Student: The target is the UPF0231 protein DLR70_12980 from Vibrio, and the site is a patch of strands with neighbouring loops and helices. The binder is an antibody Fv.

Target sequence: MEFEFIKNTLLGEYAVRCNMEHQIVGRWLQEEIGQDLDKLNQVLVLIDKAEQSPAQEFLWTGREISLLVQGDEITVQDNALAYESEHELETDFALYDSESIAACGREDFVALLTQWQSFIQNQGRL

Starting design: VH: EVQLVQSGAEVKKPGSSVKVSCKASGGTFSDYAISWVRQAPGQGLEWMGVIALSNGFTWYAQKFQGRVTITADESTSTAYMELSSLRSEDTAVYYCARGDQYIVAKGFDYWGQGTLVTVSS VL: NFMLTQPHSVSESPGKTVTISCTRSSGKKKIKNVQWYQQRPGSAPTTVIYENDKRPSGVPDRFSGSIDSSSNSASLTISGLKTEDEADYYCQSFDAKLRRYVFGGGTKLTVL

Computed backbone of the complex, before any changes:
């Protein structure tokens, strides 16, 4: 997973851009976490619990985008996909994968979050 | 010391709506999720939906989508379930149940006492 | 949509051991995130097992849970069976992609 952090100096806003396969991950981080470091820490704690309990699935519930965490796998999913039929989801999955759902490993996702935290705490300085 | 106390039994006519309350005590209200589960007479448990109390977001079982609305009021530590367009098959005991709002897969740690809703003409 | 299948009823004598199965149907997905609830007649359910095999505080250690991946099933085992264990038992699992809880049909345990 590749990512880039951007500070809009004129608006004081922070953005994240991910590679094509992980576009929803960037959206999740920007829209669901943003600059809320308490939420970010809650997610890090949940990921750590998931590593310690690999048979258990954990769901972090976002407003529009949620995380499914099991063992070392993080799935980022648009909430709208939960209401589609399993057949329709599988058919559309191949066409809309990075915009609606993406998966990544625990280490990559934790690196993203810790680097975002540092970026925010340094007022957008890398 | 955790308690979920529900509103009393109700008798409703077909086509009307019912709103059941669930008052939570013990702990910090916004740390949890509240699910609603019903049980028709002589039948099993059926999950209806859940509200995550930190952000107010809801998920409903597909069967109830469009008929159920789950809400919460943090100032009174109370969750609500409203079921509309009632039919006789909606006659059931309705339970609220508490779980972790992020680790929802753990299920429920505490249950309310249940509220009987009877739908008859 | 997946289902959790339980036997309709089981019975056993006091002091013996009973096992209640909970089998996930459909597809290639494995059963996971299993809870067990006990419901005595006229009462609300109470949690006796969560996270497959964990007991809440106050639940006796004669209650145990397990997962069998080969049969795609969970089991609730009650050893040293007591008459107060006579109740309905429900398994529950959560499907995170579909964001729904699924209950088994329930098992009536009779202690003879």

How do the two meet?

Tutor: Every structure and outcome here is a computer prediction, not a measurement. HC and LC mark the antibody's heavy and light chains, each numbered sequentially; unmarked residues are the target's. HC CDR3 lies along the strand from Phe58 to Trp60, and HC CDR2 covers Thr61 to Arg63. LC CDR1 meets Gln56, Glu57 and Gln70, while LC CDR3 reaches from Leu59 and Leu68 across to Ala82.

Student: What about LC Lys97 to Leu with LC Arg99 to Leu? The lysine has a backbone hydrogen bond with Gln77; the arginine bonds to Asn79 and rests against it and Ala82.

Tutor: This design is predicted to bind far better and becomes the incumbent, the base for further changes. LC Leu99 contacts Leu59, Asn79 and Ala82, LC Leu97 only grazes the target, and LC Ala96 gains a backbone bond to Gln77. Shedding positive charge beside a partly nonpolar surface may help, though neither change is isolated.

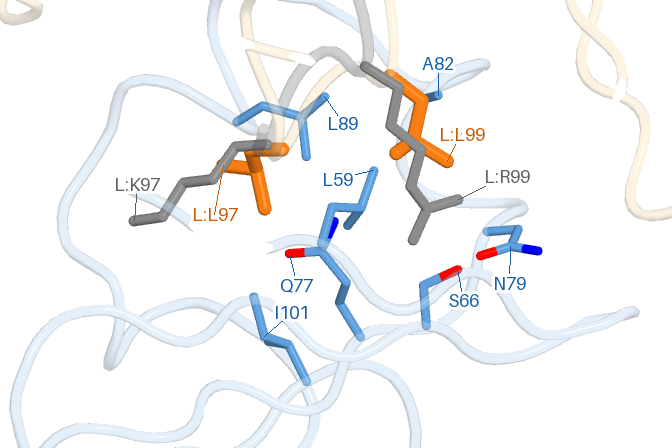
LC Lys97 to Leu and LC Arg99 to Leu near Leu59, Gln77 and Asn79, with old side chains gray, new ones orange and target residues blue. The close-ups each come from a single predicted structure, whose polar contacts are dashed; some don't hold up in repeat predictions, and the text doesn't count them.

Student: And HC Trp59 to Asn with LC Leu99 to Phe? That tryptophan currently has no stable contact, while the leucine touches Leu59, Asn79 and Ala82.

Tutor: The pair underperforms in silico and is dropped. HC Asn59 hydrogen-bonds to Tyr83 and LC Phe99 meets Leu59, Ser66 and Asn79, but HC Phe57 leaves Gly62 and Arg63. That loss may outweigh the gains.

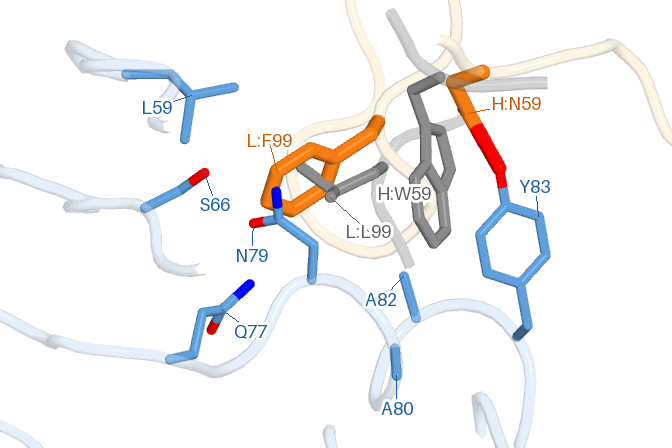
HC Trp59 to Asn and LC Leu99 to Phe near Leu59, Asn79 and Tyr83.

Student: What of LC Lys29 to Thr with LC Lys54 to Leu? Neither lysine touches the target consistently.

Tutor: The modelled interaction gets much weaker, so both lysines stay. Neither replacement makes a lasting contact, and the contacts leave this result unexplained.

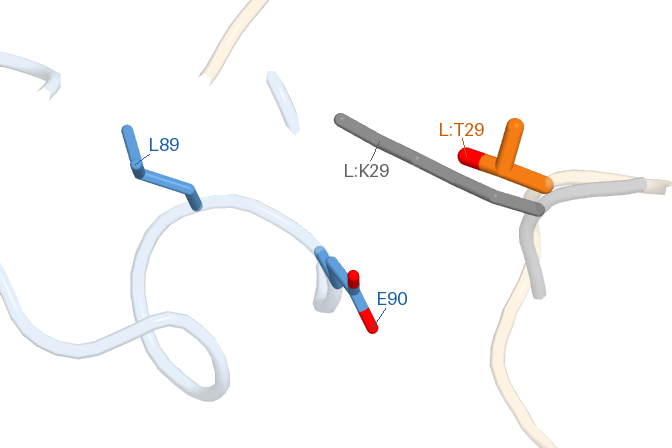
LC Lys29 to Thr, shown with Leu89 and Glu90.

Student: How does HC Ala105 to Ser fare? The alanine has no regular partner.

Tutor: It outperforms the incumbent in silico by a wide margin and replaces it. The serine nestles against Gln56 and Glu57 and hydrogen-bonds to the Glu57 backbone. HC Val104 gains a backbone-to-backbone bond with Glu57 too. A small hydroxyl-bearing side chain probably satisfies the target's backbone while letting the loop sit close.

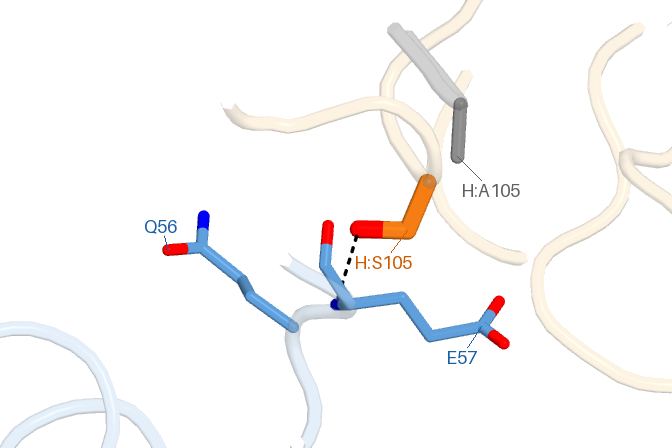
HC Ala105 to Ser beside Gln56 and Glu57.

Student: Take HC Ile103 to Ala with HC Ser105 to Gly. The isoleucine lies against Gln56 and Phe58, the serine against Gln56 and Glu57.

Tutor: That is predicted to bind worse, and the incumbent stands. HC Ala103 keeps both neighbours, HC Gly105 offers only a backbone bond to Glu57, and HC Tyr102 loses Trp60. Reduced packing or a floppier loop could be responsible.

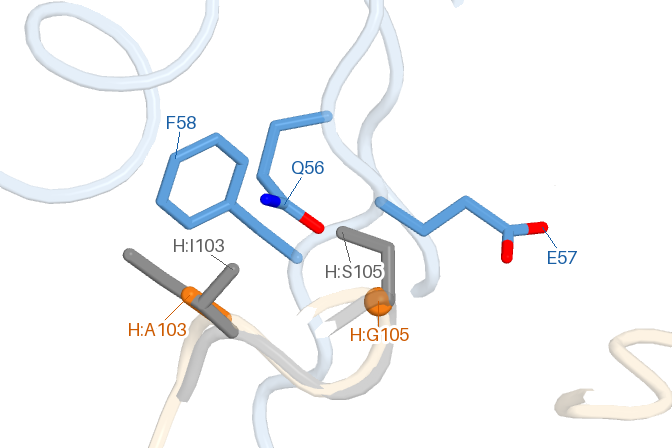
HC Ile103 to Ala and HC Ser105 to Gly beside Gln56, Glu57 and Phe58.

Student: What about HC Gln101 to Glu with LC Lys32 to His? The glutamine brushes Leu59; the lysine forms a salt bridge with Glu57 and bonds to Gln70.

Tutor: Predicted binding is about level, so neither is kept. HC Glu101 still brushes Leu59, and LC His32 hydrogen-bonds to Glu57, perhaps compensating for the salt bridge.

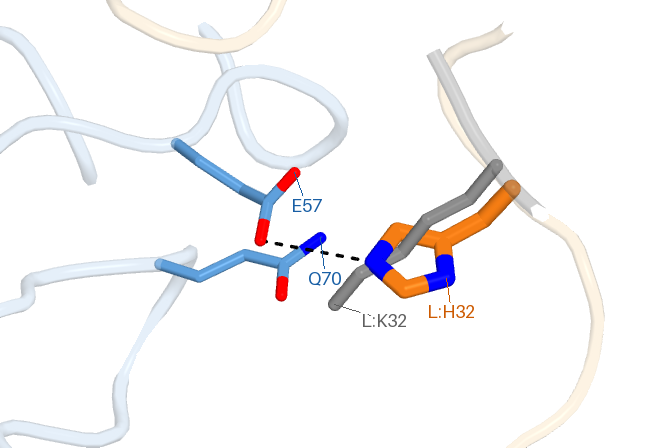
LC Lys32 to His near Glu57 and Gln70.

Student: And HC Asn55 to Thr, where the asparagine bonds to the Thr61 backbone?

Tutor: The change is predicted to be tolerated, without displacing the incumbent. Threonine finds no lasting contact, suggesting that the bond contributes little, possibly because water can stand in.

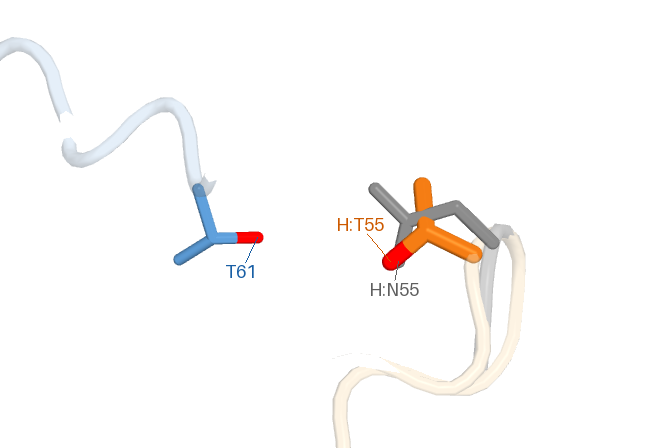
HC Asn55 to Thr beside Thr61.

Student: Consider HC Ala52 to Tyr with HC Trp59 to Phe. The alanine has no firm contact; in this incumbent, the tryptophan rests on Asn79, Ala82 and Tyr83.

Tutor: The modelled interaction gets stronger, giving a new incumbent. HC Tyr52 covers Leu59 and Thr61, HC Phe59 meets Thr61 and Asn79, and HC Asn55 and HC Ser105 add bonds to Thr61 and Glu57 respectively. Adding one ring while shrinking another may improve the fit around Thr61, but the credit belongs to the pair.

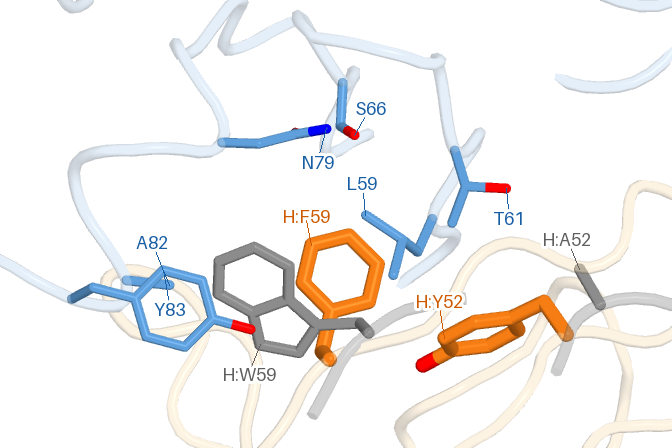
HC Ala52 to Tyr and HC Trp59 to Phe near Leu59, Thr61 and Asn79.

Student: How about LC Leu98 to Phe with LC Leu99 to Asn? They touch Ala82 and Leu59 respectively.

Tutor: The design roughly ties in silico and is set aside. LC Phe98 spreads over Ala82, Ser85, Glu86 and Leu89, while LC Asn99 hardly reaches Leu59 and backbone bonds to Glu57 and Gln77 are lost. Gains and losses may cancel.

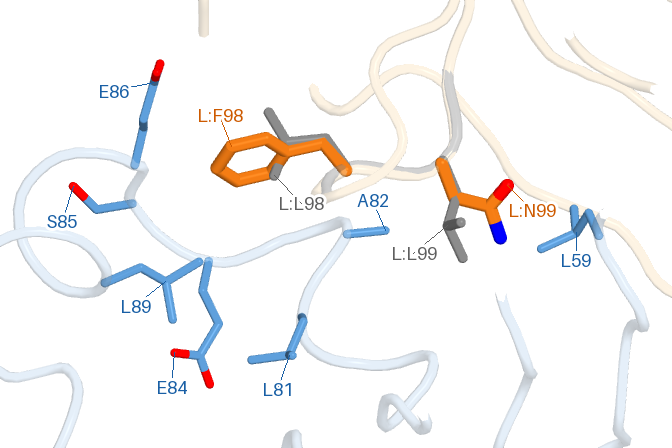
LC Leu98 to Phe and LC Leu99 to Asn near Leu59, Ala82 and Leu89.

Student: What does HC Val104 to His do? The valine pairs backbones with Glu57 and sits against Glu57 and Leu59.

Tutor: It is predicted to be damaging, so valine stays. Histidine keeps the backbone bond and Leu59 but stops packing against Glu57. HC Tyr52 loses Leu59, and HC Ser105 loses part of its hold. The larger, more polar ring probably unsettles its neighbours.

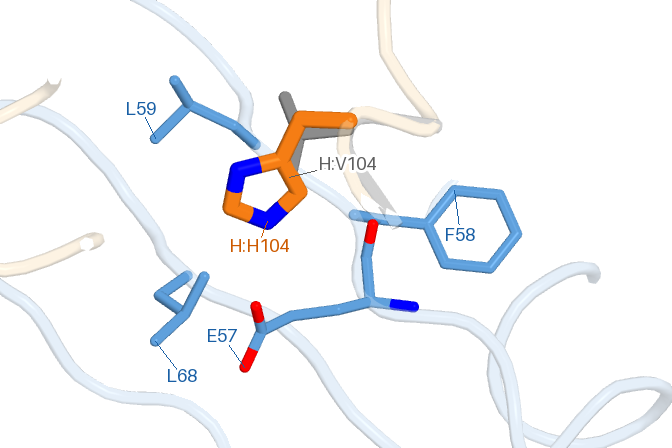
HC Val104 to His near Glu57, Phe58 and Leu59.

Student: Next is HC Ser105 to Arg with LC Arg100 to Val. The serine touches Gln56 and bonds to Glu57; the arginine bonds to the Ala82 backbone.

Tutor: This design underperforms heavily in silico and is discarded. HC Arg105 touches Gln56 and Glu57 without the hydrogen bonds, LC Val100 has no stable partner, and LC Lys32 loses Gln70. Crowding near Glu57 is plausible, though the missing Ala82 bond may also matter.

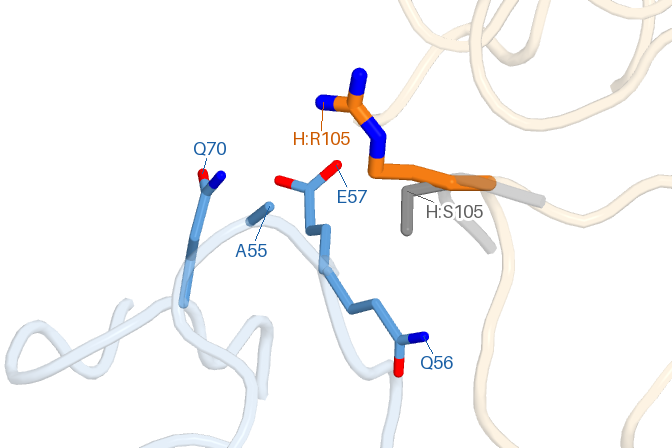
HC Ser105 to Arg near Gln56, Glu57 and Gln70.

Student: And HC Phe57 to Glu with LC Leu99 to His? The phenylalanine spans Thr61, Gly62 and Arg63; the leucine touches Leu59.

Tutor: Together they are predicted to be tolerated, and the incumbent remains. HC Glu57 keeps Thr61 and Gly62 but forms no salt bridge with Arg63, while LC His99 keeps Leu59. Neither position seems strictly to need a hydrophobic residue.

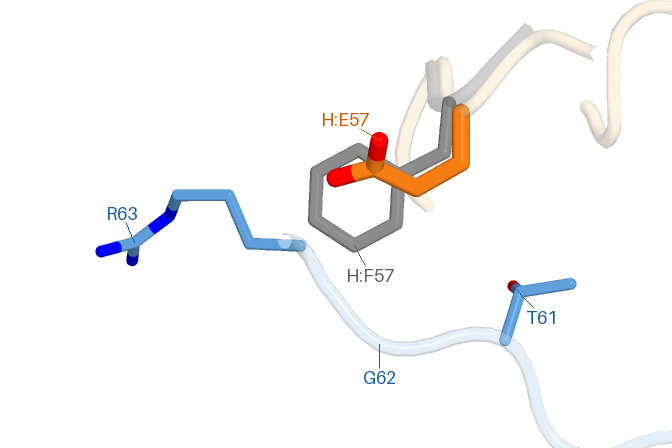
HC Phe57 to Glu beside Thr61, Gly62 and Arg63.

Student: What about HC Phe57 to Trp alone, starting from those same loop contacts?

Tutor: The modelled interaction is essentially unchanged, so phenylalanine stays. Tryptophan covers the same residues, and its extra area apparently finds nothing more to grip.

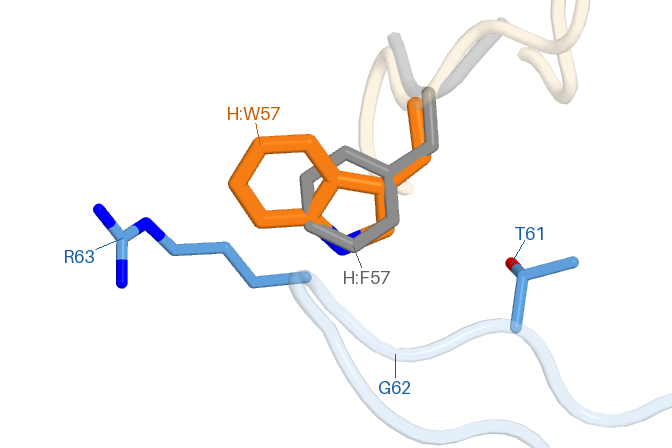
HC Phe57 to Trp beside Thr61, Gly62 and Arg63.

Student: Take HC Tyr52 to Thr with HC Ser105 to Leu. The tyrosine covers Leu59 and Thr61; the serine touches Gln56 and bonds to Glu57.

Tutor: The pair is predicted to bind far worse, and neither carries forward. HC Thr52 just skims Thr61, and HC Leu105 contacts Gln56 and Glu57 without hydrogen bonds. LC CDR1 also loses bonds to Gln70 and Ala55. Bulk at HC 105 again looks suspect, but so does removing the ring.

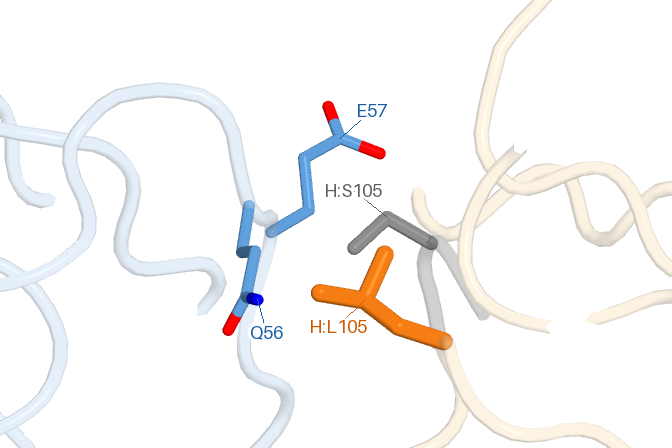
HC Ser105 to Leu beside Gln56 and Glu57.

Student: How does LC Ala96 to Leu compare? The alanine touches Leu68 and has a backbone bond to Gln77.

Tutor: It comes out about even in silico and is not adopted. Leucine keeps Leu68 and reaches Glu57 but gives up the Gln77 bond, probably a balanced trade.

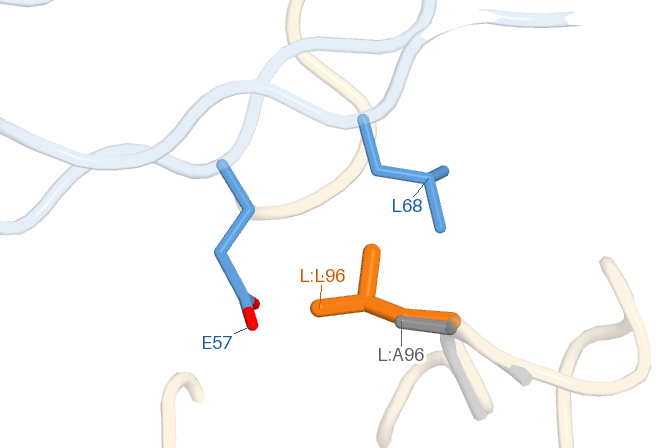
LC Ala96 to Leu near Glu57 and Leu68.

Student: What of HC Phe57 to Tyr with HC Tyr102 to Asn? The former spans Thr61 to Arg63; the latter touches Leu46 and pairs backbones with Leu59.

Tutor: Predicted binding holds steady, leaving the incumbent in place. Both replacements retain those contacts, and HC Asn102 adds a bond to the Leu59 backbone. Backbone pairing may matter more there than the ring.

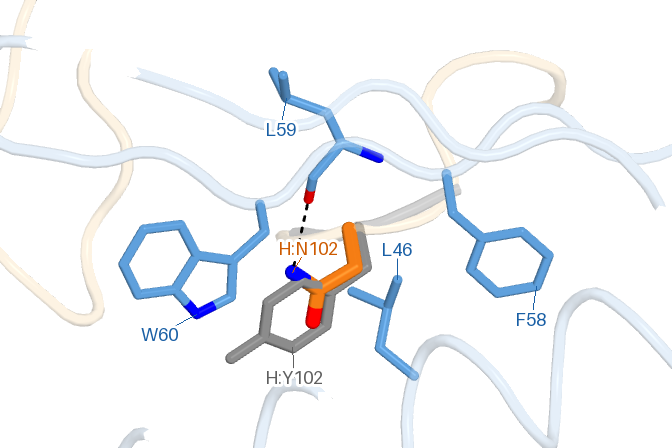
HC Tyr102 to Asn near Leu46, Leu59 and Trp60.

Student: And LC Leu98 to Tyr, where the leucine rests on Ala82?

Tutor: It is predicted to be neutral, so leucine stays. Tyrosine reaches Leu89 as well as Ala82, but covering more of this edge seems to add little.

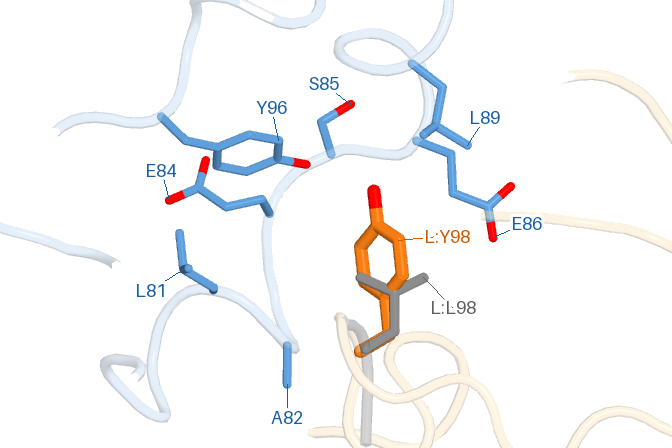
LC Leu98 to Tyr near Ala82 and Leu89.

Student: Which design ranks highest overall?

Tutor: The one combining HC Tyr52, HC Phe59, HC Ser105, LC Leu97 and LC Leu99. It is predicted to bind far better than the start, with a confidently modelled interface.

Its sequence: VH: EVQLVQSGAEVKKPGSSVKVSCKASGGTFSDYAISWVRQAPGQGLEWMGVIYLSNGFTFYAQKFQGRVTITADESTSTAYMELSSLRSEDTAVYYCARGDQYIVSKGFDYWGQGTLVTVSS VL: NFMLTQPHSVSESPGKTVTISCTRSSGKKKIKNVQWYQQRPGSAPTTVIYENDKRPSGVPDRFSGSIDSSSNSASLTISGLKTEDEADYYCQSFDALLLRYVFGGGTKLTVL

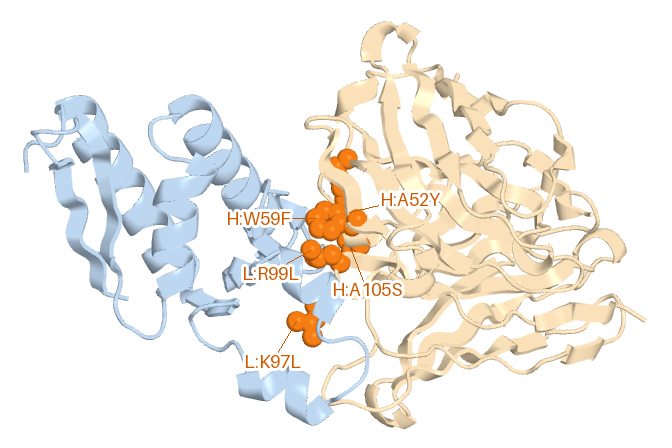
The final complex, with the target pale blue, the binder pale orange and side chains that differ from the start as orange spheres.

Student: So what does this target want from a binder?

Tutor: The predictions favor an HC CDR3 that pairs its backbone with Glu57 and Leu59. The clearest preference is for a small hydrogen-bonding serine at HC 105, beside a compact valine at HC 104. They also favor two combinations: tyrosine at HC 52 with phenylalanine at HC 59 around Thr61, and leucines in place of positive charges at LC 97 and LC 99.

There is more freedom at HC 55, HC 57, HC 102, LC 96 and LC 98, where extra contacts need not improve predicted binding. At LC 32, lysine or histidine can supply a polar partner for Glu57.

The predictions argue against histidine at HC 104 and, on evidence from paired changes only, against glycine or bulky residues at HC 105. They also disfavor asparagine at HC 59 combined with phenylalanine at LC 99, and replacing LC Lys29 and LC Lys54 together, even though neither lysine holds the target directly.